# Antibody swaps against an ABM domain-containing protein from Rhodospirillales

Target sequence: MVTEFADILVKPGMEQDFIAGAQKSKPLFLASKGCHGMSVQRLVEEPTRFVLLVQWESVAAHEAFRATEAFTQWRANVSACFEKPPQVWHGEVVI

Starting antibody Fv, numbered sequentially along each chain: VH: EVQLVQSGAEVKKPGESLRISCKGSGYTFTYYFIEWVRQMPGKGLEWMGDIHPGNSVITYSPSFQGHVTISADKSISTAYLQWSSLKASDTAMYYCARSDRLDSWAFDYWGQGTLVTVSS VL: DIVMTQTPLSLPVTPGEPASISCKSSQSLSGRLKSNIYLTWYLQKPGQSPQLLIYWNSKRFSGVPDRFSGSGSGTDFTLKISRVEAEDVGVYYCQNTWSSLGTFGQGTKLEIK

Predicted starting complex, target first:
Amino acid sequence: MVTEFADILVKPGMEQDFIAGAQKSKPLFLASKGCHGMSVQRLVEEPTRFVLLVQWESVAAHEAFRATEAFTQWRANVSACFEKPPQVWHGEVVI
Amino acid sequence: EVQLVQSGAEVKKPGESLRISCKGSGYTFTYYFIEWVRQMPGKGLEWMGDIHPGNSVITYSPSFQGHVTISADKSISTAYLQWSSLKASDTAMYYCARSDRLDSWAFDYWGQGTLVTVSS
Amino acid sequence: DIVMTQTPLSLPVTPGEPASISCKSSQSLSGRLKSNIYLTWYLQKPGQSPQLLIYWNSKRFSGVPDRFSGSGSGTDFTLKISRVEAEDVGVYYCQNTWSSLGTFGQGTKLEIK
């Protein structure tokens, strides 16, 4: 079990478009093989910045998702909102 | 097969208007950005700006802001680059390219280029 | 704007020998953690459109031979060709793909001597 973290900076004024696109995309993540949860948080200190949090069985499950039609639909729903490329990393629970 | 096919070469005089086109096929046109790149004779590549055809979000390089107009007609999978009044310094090769703006942000497929020649 | 500086601008090589092209950015092209590095390489062969070679600094695009490799970190990046072939002739460009204002290096012309 790993958590995908994606640091997402959106263009000013496109925050609600991003939230709507992410909400529309949540079922695409949840239906993906090896996905156990998906949420998006907006930074309180920086309202144009968001963190995508996805629970994956493994990094390999996340990488396999990147080759699916669901990933292509995610791109269609949100990519116009991005100011910079999302920064992506993985963590595992240690405590 | 992903393809970007650009309109043919143009020979124009200073002060004339011009619109060149870039037609995408083999993918969902509204899912990707179309990028415009200038290459002046014997020079390198210069990013000009882009458009997301799905929602008409347009960004211009500061160097090209106000000098060109970028647009798209998603019903025919076509993006456009337009000048209202050409100058001799606009003589260049113009490329369109596709980018995903989610994953790599790289320009993965390029059109064949449109040569624009502006001379008296 | 992020300035991309390539060296050398001209690179004559003997076939079968290695080649190395440097690209420097005016600022980092990645986030704090081990995220992808948004440095991209293209090859423009004589009379052709540019073609994607390397993205994320080190990832080869589909169909690109494994003799091409990218490396580097921070602001210093390198494209290497382990064994130059005649078909590798052309101009190599690096590009900042870290923001919507993607800027190119000046290009490095690789030619057979």

All structures and outcomes here come from computational prediction of the interface, not from measurement.

## The light and heavy loops at target W89 and M14

Light L33→Y is predicted to bind more tightly than the starting design. In CDR-L1, leucine rests against target W89, and tyrosine keeps that same partner. The larger side chain may cover the indole ring more fully, though no new contact accounts for the gain. This mutant becomes the incumbent.

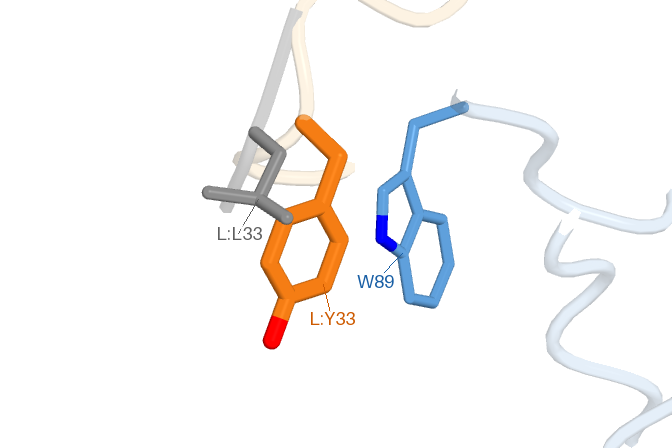
Light L33→Y beside target W89, with the old side chain in gray, the new one in orange and the target in blue. These views use one predicted model apiece and draw its polar contacts as dashes; the description keeps to bonds found in a majority of the models.

With heavy V57→W, predicted binding is weaker. Valine in CDR-H2 touches target M14 and A80, whereas tryptophan keeps only M14, and heavy Y32 also loses contact with target R75. The bulky ring probably fits this spot poorly and shifts the neighbouring loops. Valine stays.

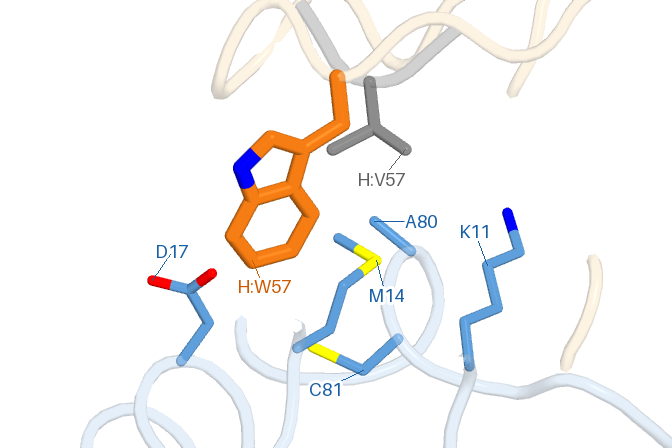
Heavy V57→W with target K11, M14, D17, A80 and C81.

## CDR-H3 and the light loops, from target F71 to W89

Heavy L102→Y comes out ahead in the prediction. The CDR-H3 leucine lies against target F71, W74 and R75 on a helix and F82 in the following loop. Tyrosine retains them all, reaches target P86 and forms a hydrogen bond to W74. A ring with a polar tip seems well suited to this largely aromatic patch, enough to outweigh the loss of a backbone hydrogen bond from light G31 to target Q87. The swap is carried forward.

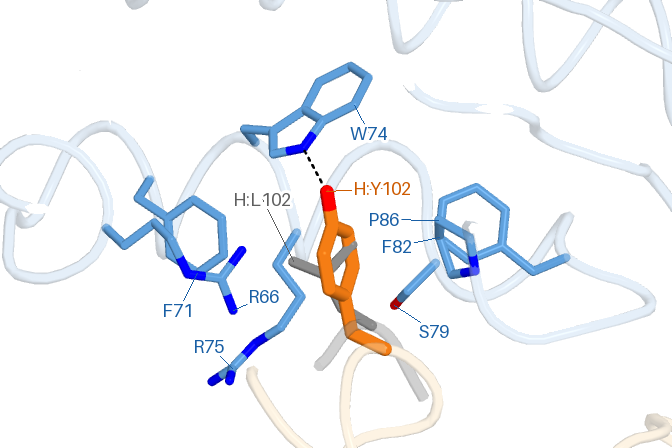
Heavy L102→Y among target F71, W74, R75, F82 and P86.

Light W98→Y leaves computed binding about the same. In CDR-L3, tryptophan contacts target K84, P85 and Q87, while the smaller tyrosine reaches only K84 and P85. Light R32 gains a backbone hydrogen bond to target Q87, which may offset the loss. The incumbent keeps its tryptophan.

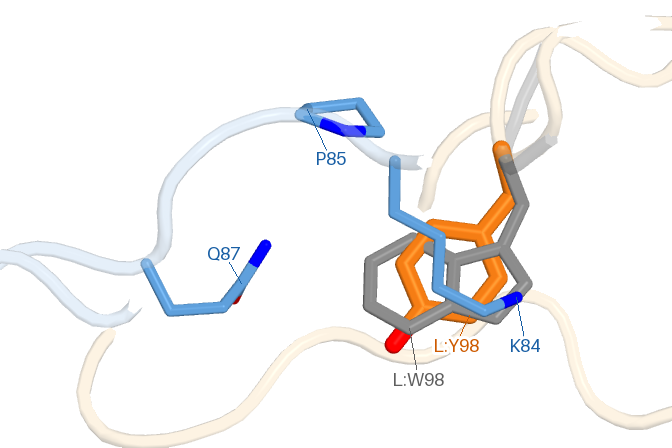
Light W98→Y with target K84, P85 and Q87.

The heavy W105→F mutant is also level with the incumbent in the prediction. This CDR-H3 tryptophan lies along the target loop from F82 to P85. Phenylalanine gives up F82 but still covers E83, K84 and P85. Elsewhere, heavy Y31 meets target E69 and heavy D100 forms a salt bridge with target R75. A smaller hydrophobic ring appears adequate, perhaps helped by those additions, but the swap is not kept.

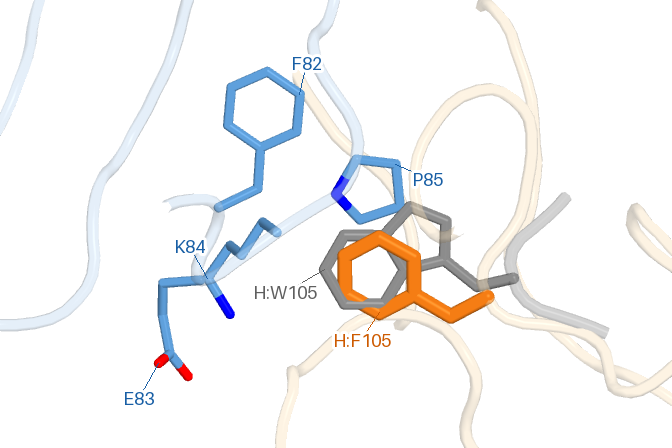
Heavy W105→F along target F82, E83, K84 and P85.

Computed binding goes down with heavy Y102→H. Histidine touches target R75 and makes a backbone hydrogen bond to it, but loses tyrosine's contacts with F71, W74, F82 and P86, including the hydrogen bond to W74. Its ring is probably too small and polar for this patch, so aromatic character alone seems insufficient. Tyrosine remains.

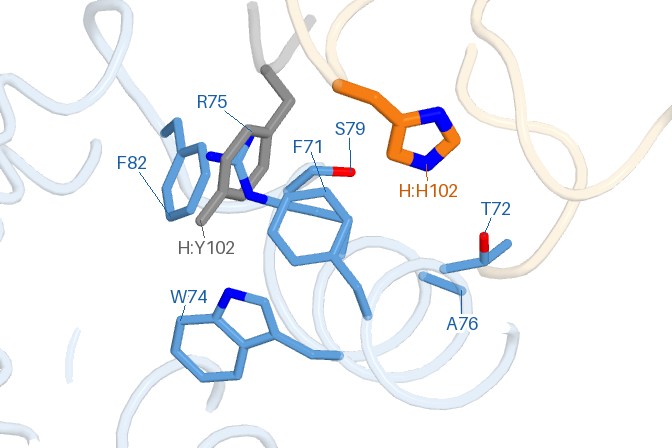
Heavy Y102→H with target F71, W74, R75 and F82.

Light R32→L makes no appreciable difference to predicted binding. Neither arginine nor leucine holds a consistent contact with the target from this CDR-L1 position, which may be why trading a charge for a hydrophobic group matters so little. The incumbent is unchanged.

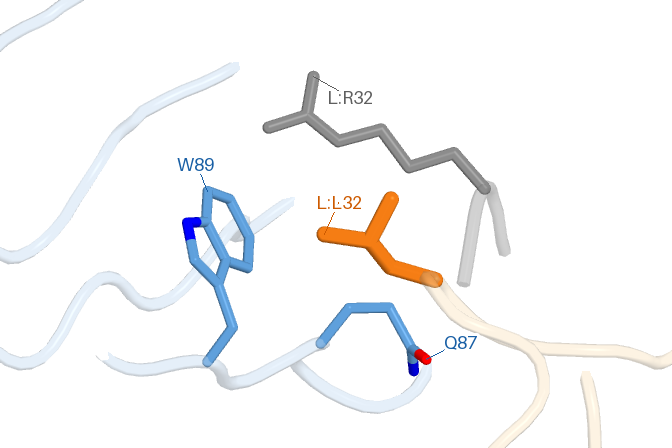
Light R32→L, shown with target Q87 and W89.

Heavy Y102→M is predicted to bind worse. Methionine contacts target F71, W74, R75 and F82, just as the original leucine does, but lacks tyrosine's reach to P86 and its hydrogen bond to W74. Leucine, histidine and methionine all miss these two interactions and all trail tyrosine. That suggests the interactions matter, although these mutants do not separate one from the other. Methionine is set aside.

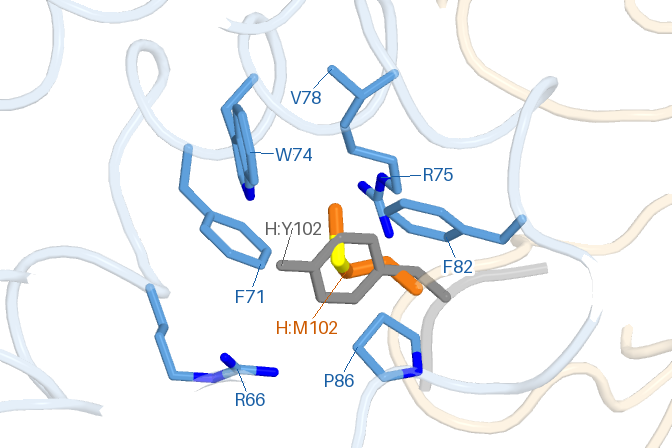
Heavy Y102→M among target F71, W74, R75, F82 and P86.

With light Y33→M, predicted binding holds roughly steady. Methionine leans on target W89 as tyrosine does, so a ring is apparently not required. Both extend farther than the starting leucine, and reach may be what counts, though all three share the same partner. Tyrosine stays in the incumbent.

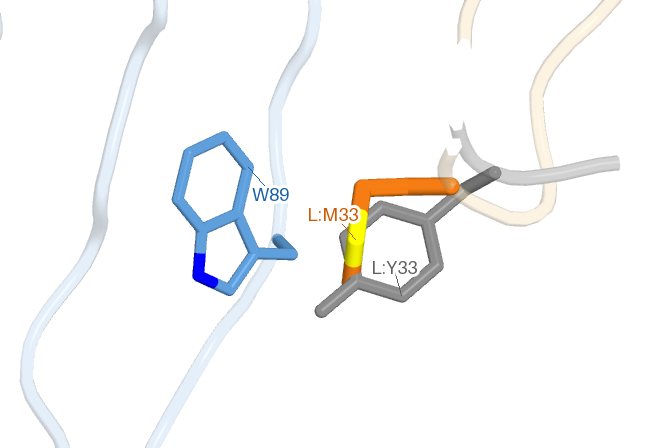
Light Y33→M beside target W89.

Light R32→Y is predicted to bind about as well as the incumbent. Where arginine has no lasting partner, tyrosine touches target D7 and Q87 and makes a backbone hydrogen bond to Q87. Light Y38 gains a hydrogen bond to target Q87 too. The added contacts do not explain the flat outcome, and arginine is retained.

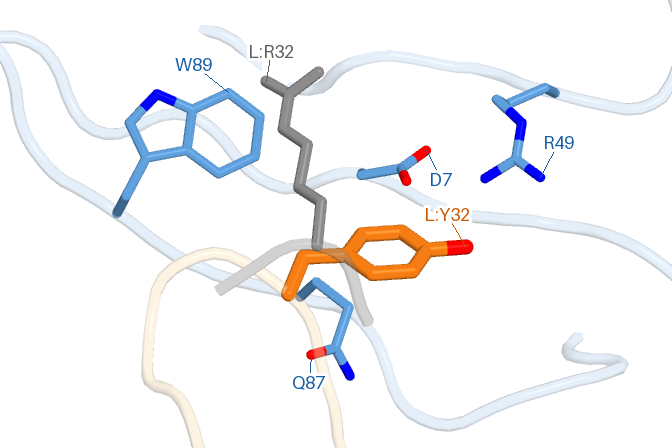
Light R32→Y with target D7, R49, Q87 and W89.

Heavy W105→H comes out far behind in the prediction. Tryptophan spans target F82, E83, K84 and P85, while histidine keeps no stable hold on the target. Heavy D100 gains a salt bridge with target R75, and heavy R101 meets target F82 but also comes near the like charge of target K11. Since phenylalanine is tolerated here, the likely need is a hydrophobic face against the loop, which the small, polar imidazole supplies poorly. Tryptophan stays.

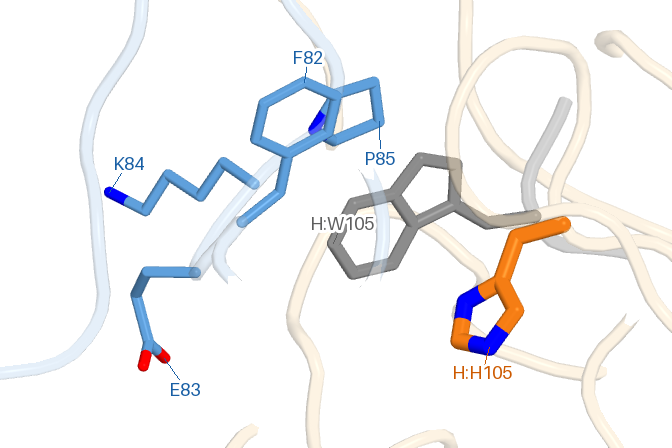
Heavy W105→H with target F82, E83, K84 and P85.

## The loops facing target A76 to P85

Predicted binding is stronger with heavy F33→H. Phenylalanine in CDR-H1 sits against target S79 and A80, and histidine preserves both contacts while adding a hydrogen bond to S79. A ring that can hydrogen-bond plausibly suits this small, partly polar surface.

The surroundings change as well. Heavy Y31 reaches target E69, and heavy H52 hydrogen-bonds to the backbone of target A76. Meanwhile, heavy W105 loses target E83, and heavy R101 approaches the positive charge of target K11. The gain therefore cannot be assigned to the S79 bond alone. This mutant becomes the incumbent.

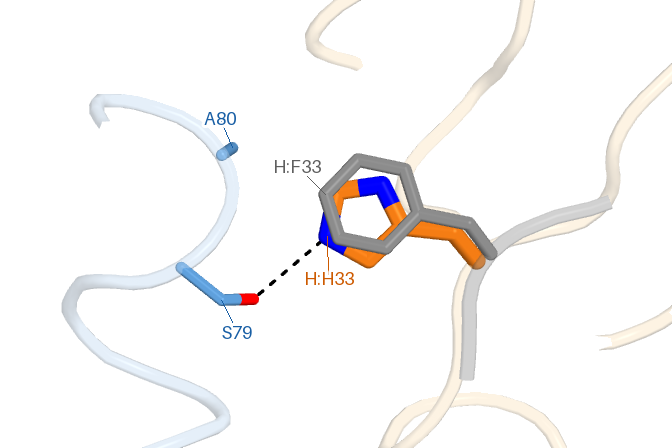
Heavy F33→H beside target S79 and A80.

Light S99→G leaves the prediction essentially where it is. Serine in CDR-L3 only grazes target E83, and glycine is similarly marginal near E83, K84 and P85. The serine side chain seems to contribute little, and the swap is not carried forward.

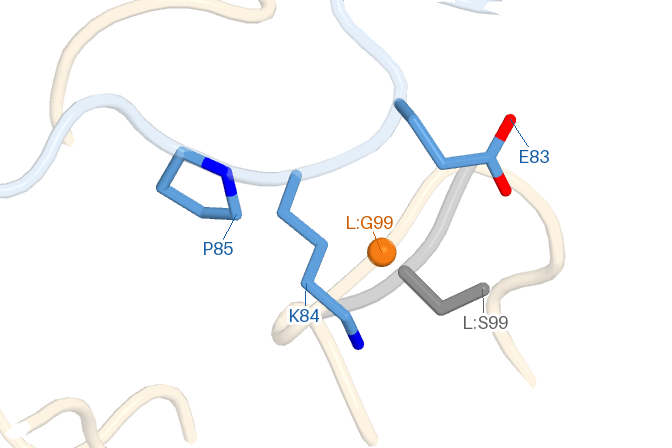
Light S99→G with target E83, K84 and P85.

For heavy N55→Q, computed binding is about unchanged. The CDR-H2 asparagine just brushes target A76 and A80. The longer glutamine settles against A76, N77, V78 and A80 and hydrogen-bonds to the target backbone at N77, S79 and A80. However, heavy H52 loses its bond to the backbone of target A76. That loss, along with the cost of taking an amide out of water, may cancel the benefit. Asparagine remains.

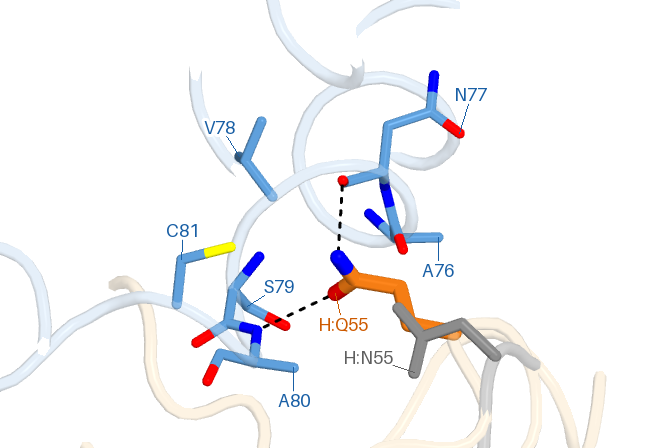
Heavy N55→Q along target A76, N77, V78, S79 and A80.

Light Y38→H comes out neither ahead nor behind in the prediction. Both rings contact target P85 from CDR-L1, suggesting that the smaller one is enough to rest against this proline. The incumbent keeps tyrosine.

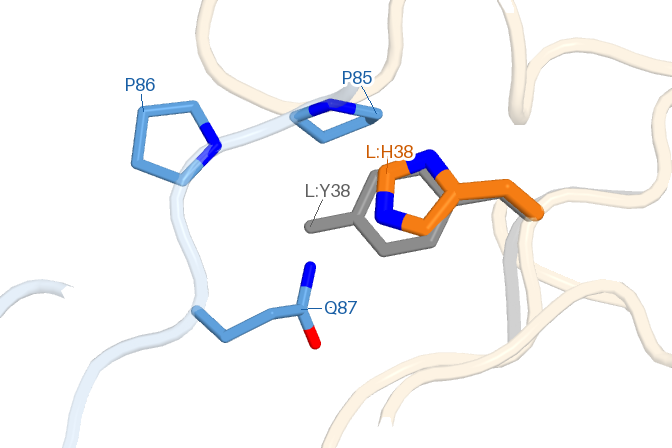
Light Y38→H with target P85, P86 and Q87.

## The whole interface

The best design carries light L33→Y / heavy L102→Y / heavy F33→H. It is predicted to bind far more tightly than the starting antibody, and its interface is modelled with confidence.

Final sequence: VH: EVQLVQSGAEVKKPGESLRISCKGSGYTFTYYHIEWVRQMPGKGLEWMGDIHPGNSVITYSPSFQGHVTISADKSISTAYLQWSSLKASDTAMYYCARSDRYDSWAFDYWGQGTLVTVSS VL: DIVMTQTPLSLPVTPGEPASISCKSSQSLSGRYKSNIYLTWYLQKPGQSPQLLIYWNSKRFSGVPDRFSGSGSGTDFTLKISRVEAEDVGVYYCQNTWSSLGTFGQGTKLEIK

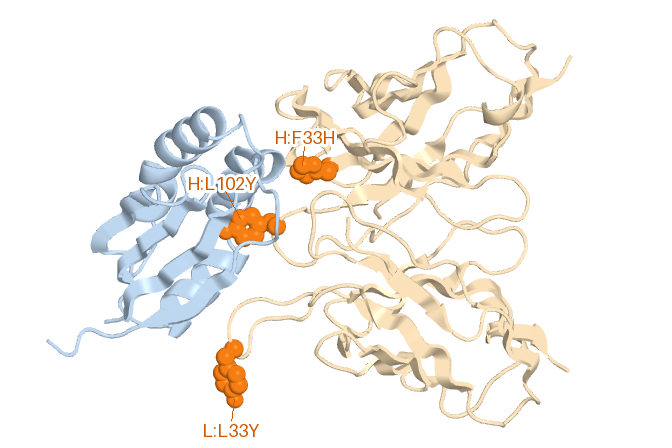
The whole final complex, with the target in pale blue, the antibody in pale orange, and light L33→Y / heavy L102→Y / heavy F33→H as orange spheres.

The predictions favor a binder anchored by two rings in CDR-H3. Heavy 102 does best as tyrosine, which spans target F71, W74, R75, F82 and P86 and hydrogen-bonds to W74. Heavy 105 calls for a hydrophobic ring, tryptophan or phenylalanine, against the target loop around K84 and P85. Nearby, heavy D103 forms a salt bridge with target R66, though no mutant tests its worth.

Around that core, the predictions favor histidine over phenylalanine at heavy 33, facing target S79, and compact valine over tryptophan at heavy 57, facing target M14 and A80. At light 33, either tyrosine or methionine serves against target W89. Light 32, 38, 98 and 99 and heavy 55 accept the swaps tried without predicted benefit, even where contacts are added. The choices to avoid are tryptophan's bulk at heavy 57, leucine, methionine or histidine at heavy 102, and above all histidine at heavy 105.